# Mutating a helical minibinder against elongation factor P

A protein surface built from strands and loops sets a binder a mixed chemical problem. Aromatic and aliphatic side chains lie among amides and exposed backbone groups, so a partner has to cover the greasy parts without stripping polar atoms of water and leaving them unpaired. The surface in question belonged to translation elongation factor P from Actinomycetota, and the binder was a helical protein of 66 residues.

Target sequence: MRTEARKMQFLYADGTDAHFMDSQTYDQLAVPETALAEALKYIRPNEDVDMLYIDDQPSDVQLPASVELEVTQTEPGVRGDTASGGGNKPATVETGATVNVPLFVNIGDRIKVDTRSGSYMSRA

Starting binder: NSPERRRKRRQLIEALLSMYPKAMAQGKKERAKLIKSMKQFVKGIKDPEAKKTGEEMLAELEAVNQ

Predicted starting complex, target first:
Amino acid sequence: MRTEARKMQFLYADGTDAHFMDSQTYDQLAVPETALAEALKYIRPNEDVDMLYIDDQPSDVQLPASVELEVTQTEPGVRGDTASGGGNKPATVETGATVNVPLFVNIGDRIKVDTRSGSYMSRA
Amino acid sequence: NSPERRRKRRQLIEALLSMYPKAMAQGKKERAKLIKSMKQFVKGIKDPEAKKTGEEMLAELEAVNQ
């Protein structure tokens, strides 16, 4: 079994496949979005990632422990947060993913997200 | 025309803008490799405006690489 990592630039996802370009050879790779559905939540467009190859086949994308993402949609911040369970709200980030964030987070904020759990860590 | 479609168009244009200047800065042999890759990318574009932009960039690159 042979393994290696290749530096790939994420180009875009077309609804069926995620498209990458090898950063050194410029060869393109299409991987089914279903195979990378979780990872795609944390890969910004045009960002380089390490693609793990096993026996010359793309197997997985290796992600850093956290990533900074811009919030593109969420309800406006609210005053008077409650501790009783109203402390979080959904936000859409630049990857299209949904992250639950504290009520003080606004559109345009950059947030740090844990790539393993998908949890909000901090404002960046 | 949706917000999501506009986001995807922007992503395609930004990808082209990442590749085009890189190709222009390369020597002839390396530029040819990137032109080949860009052709494959542009062939897959469904958005008419992004595809036209990519085709225009490719025409310029091919002219330079002759």
């Amino acid at each position: 079994m042979r393994t290696e990592a290749r530096k790939m630039q994420f180009l875009y996802a077309d609804g069926t496949d995620a498209h990458f370009m090898d950063s050194q050879t410029y060869d393109q790779l299409a991987v089914p979005e279903t195979a990378l559905a979780e990872a795609l939540k944390y890969i910004r467009p045009n960002e380089d990632v390490d693609m793990l190859y096993i026996d010359d086949q793309p197997s997985d994308v290796q992600l850093p422990a956290s990533v900074e993402l811009e919030v593109t949609q969420t309800e406006p911040g609210v005053r008077g947060d409650t501790a009783s369970g109203g402390g979080n709200k959904p936000a859409t980030v630049e990857t299209g993913a949904t992250v639950n964030v504290p009520l003080f987070v606004n559109i345009g904020d950059r947030i740090k997200v844990d790539t393993r759990s998908g949890s909000y860590m901090s404002r960046a | 025309n949706s917000p999501e479609r506009r986001r995807k168009r922007r992503q395609l244009i930004e990808a082209l803008l990442s590749m085009y200047p890189k190709a222009m800065a390369q020597g002839k042999k390396e530029r040819a490799k990137l032109i080949k890759s860009m052709k494959q990318f542009v062939k897959g574009i469904k958005d008419p405006e992004a595809k036209k932009t990519g085709e225009e960039m490719l025409a310029e690159l091919e002219a330079v690489n002759q």

All structures and effects described here were computed rather than measured, and real binding may differ. Each mutant of the binder was made from, and compared with, the best design so far, called the incumbent.

## S18->P

S18, in the binder's first helix, formed a hydrogen bond with the target's Q9. The S18->P substitution reduced predicted affinity for the target. The mutant could not be placed reliably, so its contacts were unknown. Proline lacks both the serine hydroxyl and the backbone NH that a helix relies on, and either loss could have contributed. The starting design remained the incumbent.

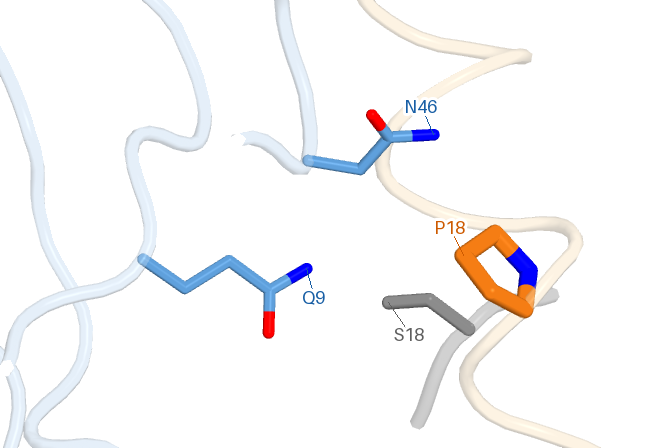
S18->P beside target Q9 and N46, with the old side chain in gray, the new one in orange and the target's residues in blue. In every panel, a dashed line is a polar contact in that particular model; the discussion ignores those that don't recur across predictions.

## F41->L

F41, in the binder's second helix, rested against the target's L11 and Y12. Judging by the prediction, F41->L was a non-event for binding. Leucine kept the contact with Y12 but not L11. Elsewhere, binder R7 reached target G96, while binder Q11 met target Y12 and hydrogen-bonded to the backbone of target A13. The aromatic ring appeared dispensable, perhaps because gains along the first helix offset its loss. The mutation was not kept.

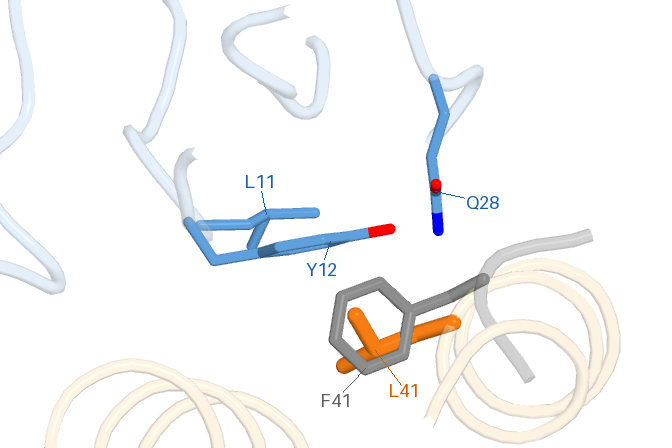
F41->L with target L11, Y12 and Q28.

## S37->E

S37, in the binder's second helix, lay against the target's Y26 and hydrogen-bonded to its backbone. It also bonded to target Q28 through both its side chain and its own backbone. Following S37->E, the modelled complex was far less stable, and no dependable binding arrangement emerged. Glutamate was probably too long for this close approach, and its carboxylate could not donate a hydrogen bond as the hydroxyl could. Serine stayed.

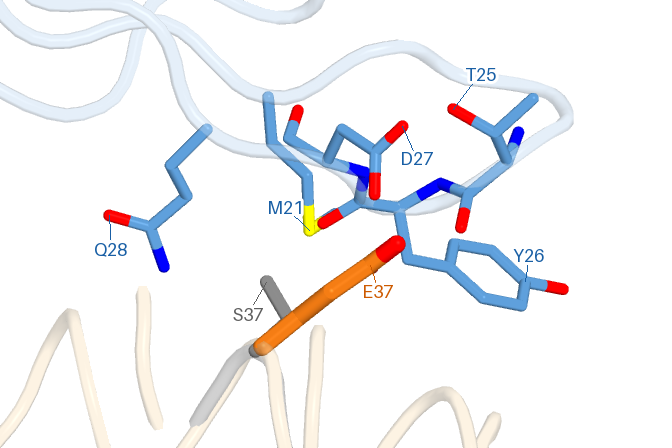
S37->E laid onto the earlier design's pose, with target M21, T25, Y26, D27 and Q28.

## F41->G

This mutation removed the binder side chain that covered the target's L11 and Y12. The F41->G substitution greatly reduced expected affinity, and the mutant's position on the target became uncertain. Glycine offers no side chain to shield a nonpolar patch and tends to loosen helices, so both effects may have been at work. The incumbent was unchanged.

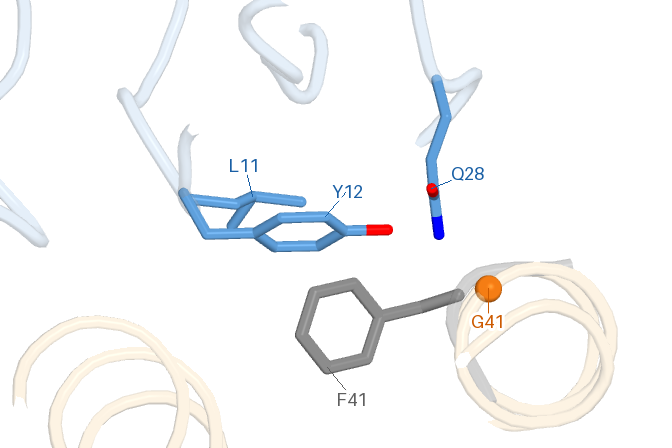
F41->G with target L11, Y12 and Q28.

## S18->A

Alanine took away the hydroxyl through which binder S18 bonded to the target's Q9. As computed, S18->A was a loss for binding. The new methyl group sat against target N46, and the backbone of binder E14 gained a hydrogen bond to that same residue, but these did not compensate. Since alanine suits a helix well, the missing bond to Q9 was the simplest explanation common to this mutant and the proline one. The mutation was dropped.

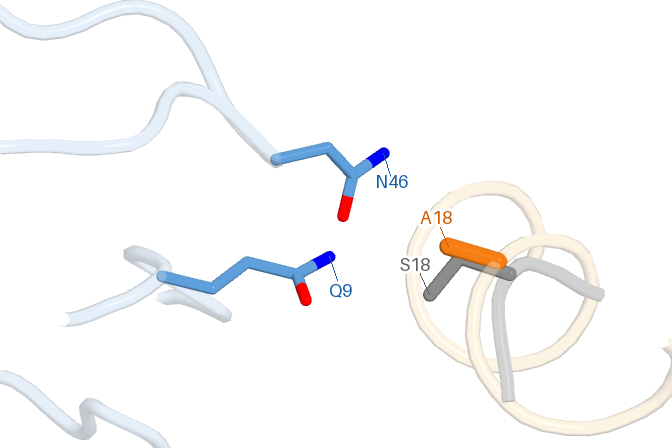
S18->A with target Q9 and N46.

## K33->R

K33, in the binder's second helix, only grazed the target's Y26. Following K33->R, the complex was predicted to be about equally stable. Arginine lay more fully against Y26, as its flat guanidinium group often does with aromatic rings, but the closer contact brought no clear benefit. Lysine was retained.

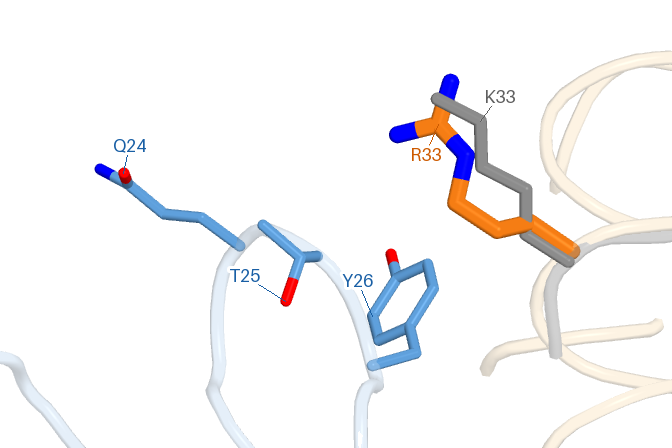
K33->R with target Q24, T25 and Y26.

## K22->N

K22, in the binder's first helix, made only light contact with the target's Q9. The K22->N substitution sharply reduced predicted affinity, leaving no trustworthy picture of the complex. So faint a contact did not explain so large a loss. Asparagine is shorter, uncharged and less comfortable in a helix, so reach, charge or helix stability might have mattered. The mutant was discarded.

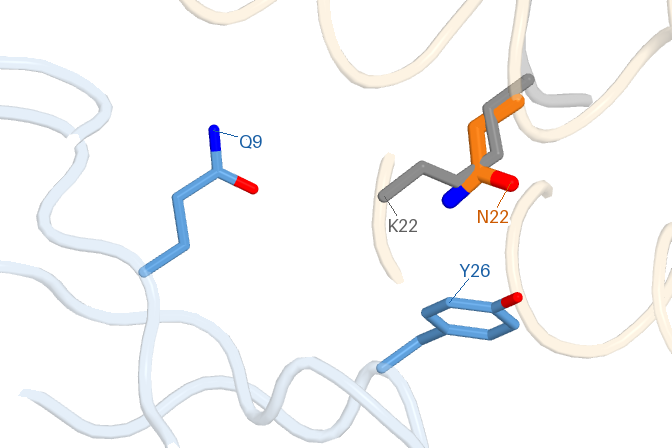
K22->N with target Q9 and Y26.

## E30->D

E30, in the binder's second helix, brushed the target's Y26. In the prediction, E30->D made little difference to binding. Aspartate touched Y26 just as lightly, suggesting that an acidic side chain here could lose a methylene group at little cost. The mutation was not carried forward.

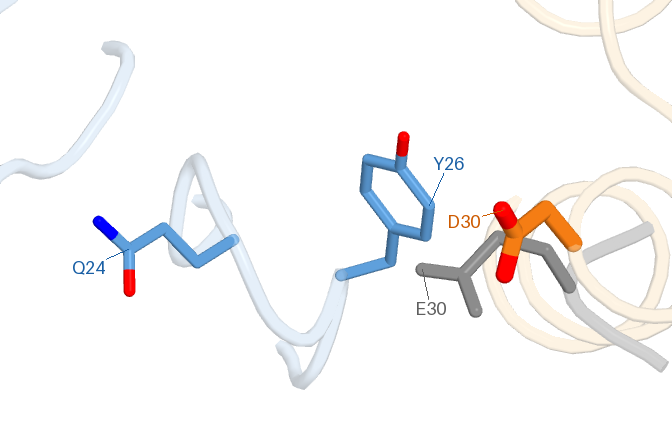
E30->D with target Q24 and Y26.

## S37->Q

A longer, neutral amide replaced the binder serine that bonded to the target's Q28 and Y26 backbone. Following S37->Q, the computed complex was much less stable, with no well-defined placement for the binder. Glutamine can donate hydrogen bonds and carries no charge, yet it fared as glutamate had. That pointed to size as the shared problem, with the helix probably lying too close to the target to admit a long side chain. The starting design was still the incumbent.

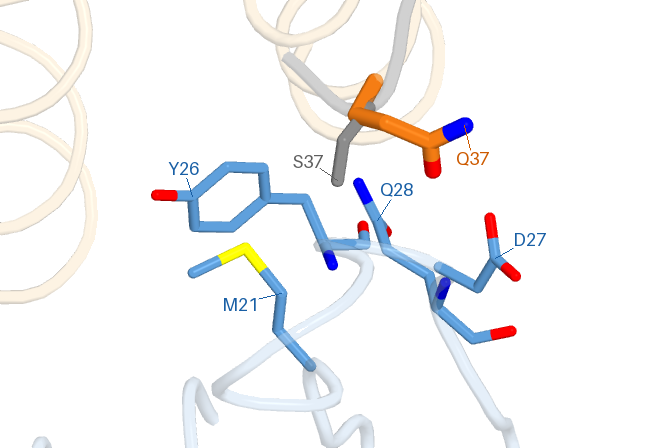
S37->Q with target M21, Y26, D27 and Q28.

## K8->L

K8, in the binder's first helix, had a glancing contact with the target's D14. The K8->L substitution enhanced predicted affinity for the target. Leucine settled against target Y12. Binder Q11 also gained contact with that ring and a hydrogen bond to the backbone of target A13, while binder R7 reached target T95.

Covering the tyrosine with a nonpolar side chain was apparently worth more than a loose pairing of charges, and it may have helped seat the neighbouring turns of the helix. This mutant became the incumbent.

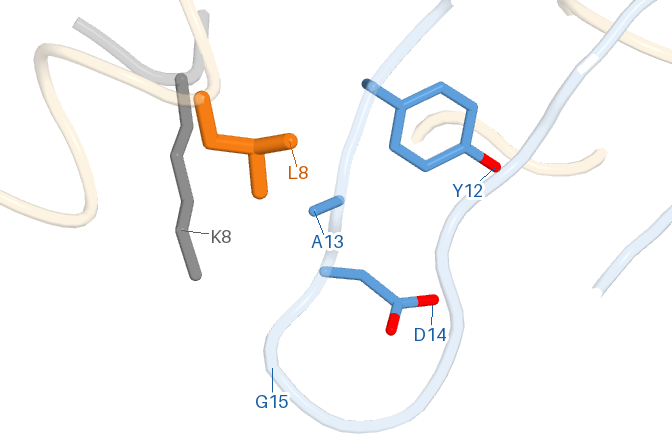
K8->L with target Y12, A13, D14 and G15.

## Q11->V

In the new incumbent, Q11 of the first helix lay against the target's Y12 and P45 and bonded to the backbone of target A13. By the prediction, Q11->V was a loss for binding. Valine preserved both packing contacts but could not make the hydrogen bond. Other contacts disappeared too: binder R7 with target T95, binder A15 with target L11, and the bond from the binder's E14 backbone to target N46. The glutamine amide therefore seemed to help hold the first helix in position, and it was retained.

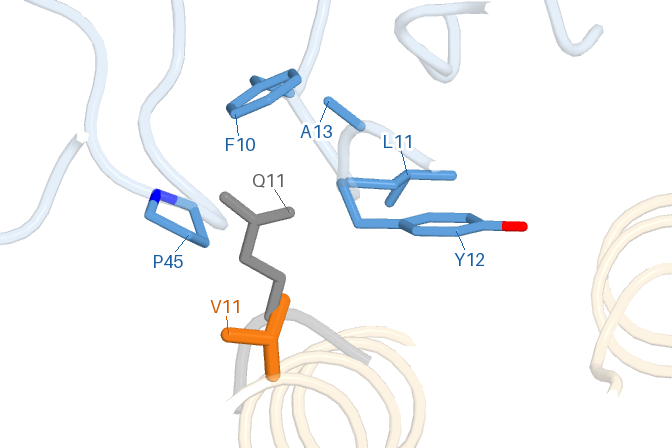
Q11->V with target F10, L11, Y12, A13 and P45.

## K52->R

K52, in the binder's third helix, had no lasting contact with the target. Following K52->R, the modelled complex was about as stable as before. Arginine did not engage the target either, consistent with a charge-preserving swap away from the interface. It was not adopted.

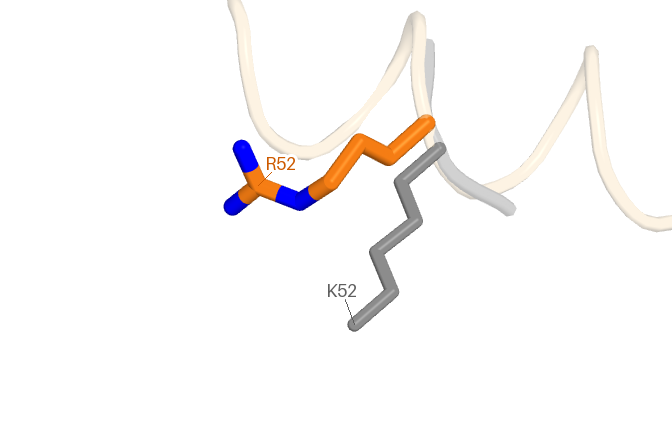
K52->R, with no target residue near enough to be drawn.

## M19->I

M19, in the binder's first helix, nestled against the target's M21. The M19->I substitution was neutral with respect to predicted affinity. Isoleucine maintained that contact. Binder S18 gained contact with target N46, while binder R7 and Q11 lost theirs with target T95 and P45, respectively. Either nonpolar side chain seemed an adequate partner for M21, and the incumbent kept methionine.

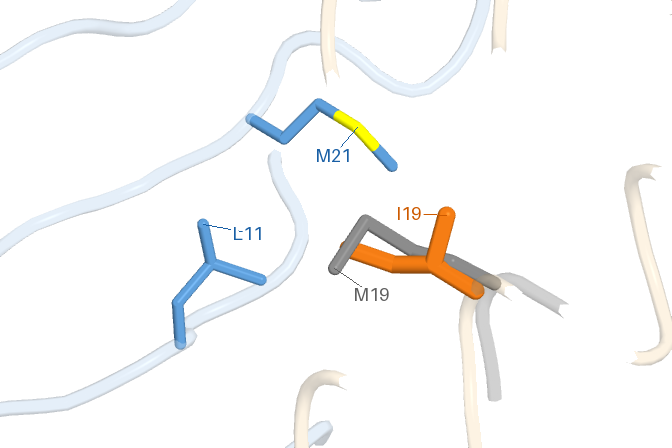
M19->I with target L11 and M21.

## F41->V

Binder F41 still covered the target's L11 and Y12 in the incumbent carrying L8. As modelled, F41->V was a gain for binding. Valine only skimmed target L11, Y12 and Q28. Binder S18 gained contact with target N46, and binder S37 lost its packing against target Y26 while keeping its hydrogen bonds.

These contacts did not readily explain the gain. Possibly a compact side chain let the helices settle better while still providing some of the nonpolar cover that glycine lacked. Leucine and glycine had been tried before K8->L, however, so the comparison was not purely one of size. This mutant became the incumbent.

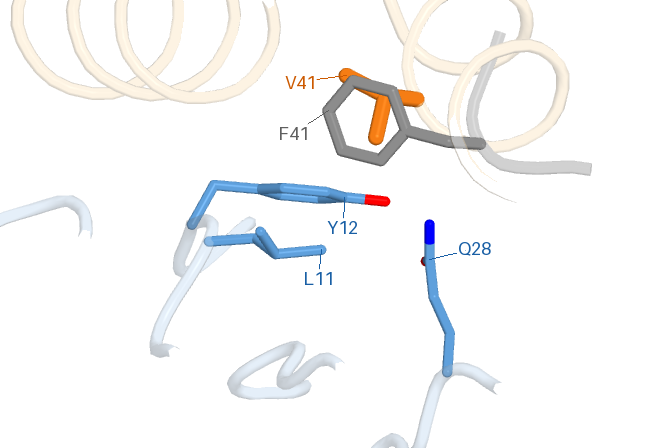
F41->V with target L11, Y12 and Q28.

## M19->I alongside L8 and V41

Binder M19, still lying against the target's M21, was again changed to isoleucine, now with V41 present. Following M19->I, the predicted stability of the complex was essentially unchanged. Isoleucine met M21 as before, and no other contacts shifted. The agreement between backgrounds suggested that this contact tolerated a branched side chain as well as a flexible one. Methionine was kept.

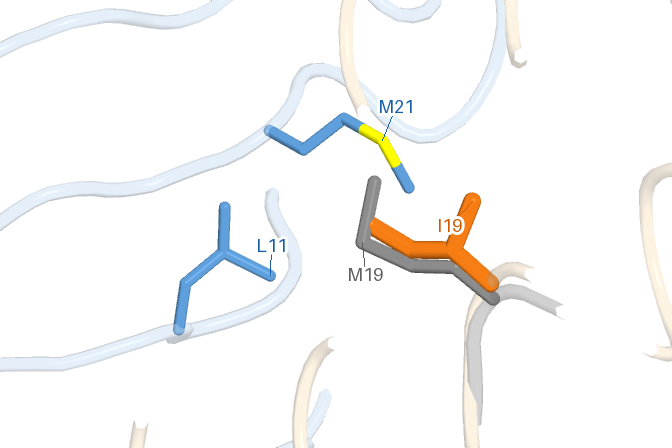
M19->I in the V41 background, with target L11 and M21.

## Q40->E

Q40, in the binder's second helix, leaned on the target's Q28. In computed terms, Q40->E was a non-event for binding. Glutamate has nearly the same shape and made the same contact, so the added charge was apparently tolerated. The incumbent stood.

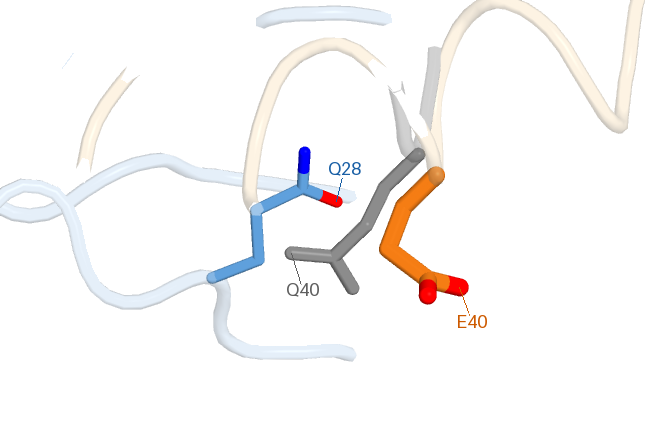
Q40->E with target Q28.

## The design carrying K8->L and F41->V

The best design overall differed from the start by K8->L and F41->V. It was predicted to bind far better than the starting design, and its interface was modelled with confidence.

Final binder: NSPERRRLRRQLIEALLSMYPKAMAQGKKERAKLIKSMKQVVKGIKDPEAKKTGEEMLAELEAVNQ

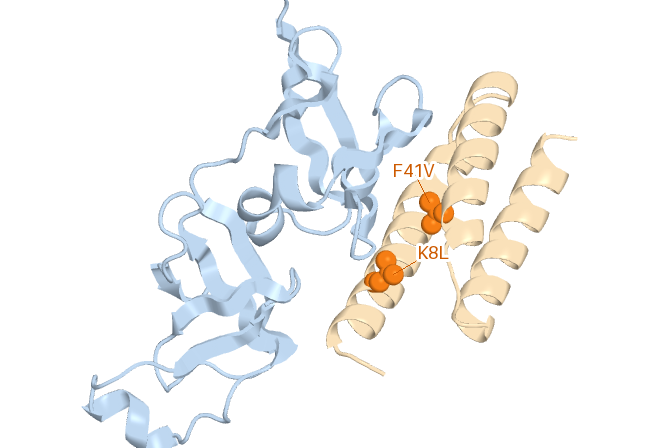
The whole final complex, with the target in pale blue, the binder in pale orange and the side chains changed by K8->L and F41->V as orange spheres.

## What the predictions favored for this target

The predicted interface rested on the binder's first two helices. On the first, the predictions favored a nonpolar leucine at position 8 against target Y12, and a glutamine at 11 that could touch the same ring while bonding to the backbone of target A13. Serine at 18 and lysine at 22 were preferred to the replacements tried, and both hydrogen-bonded to target Q9 in the final design. Position 19 accepted methionine or isoleucine against target M21.

On the second helix, the predictions strongly favored a small hydrogen-bonding serine at 37, facing target Q28 and the Y26 backbone. Position 41 did best with a compact nonpolar valine, at least alongside L8. Binder L34 covered target M21 and Y26, although it was never varied. Conservative changes at binder positions 30, 33, 40 and 52 made little difference.

The changes to avoid, by these predictions, were above all a long side chain at 37, glycine at 41 and asparagine at 22, followed by removal of the hydrogen-bonding groups at 11 and 18.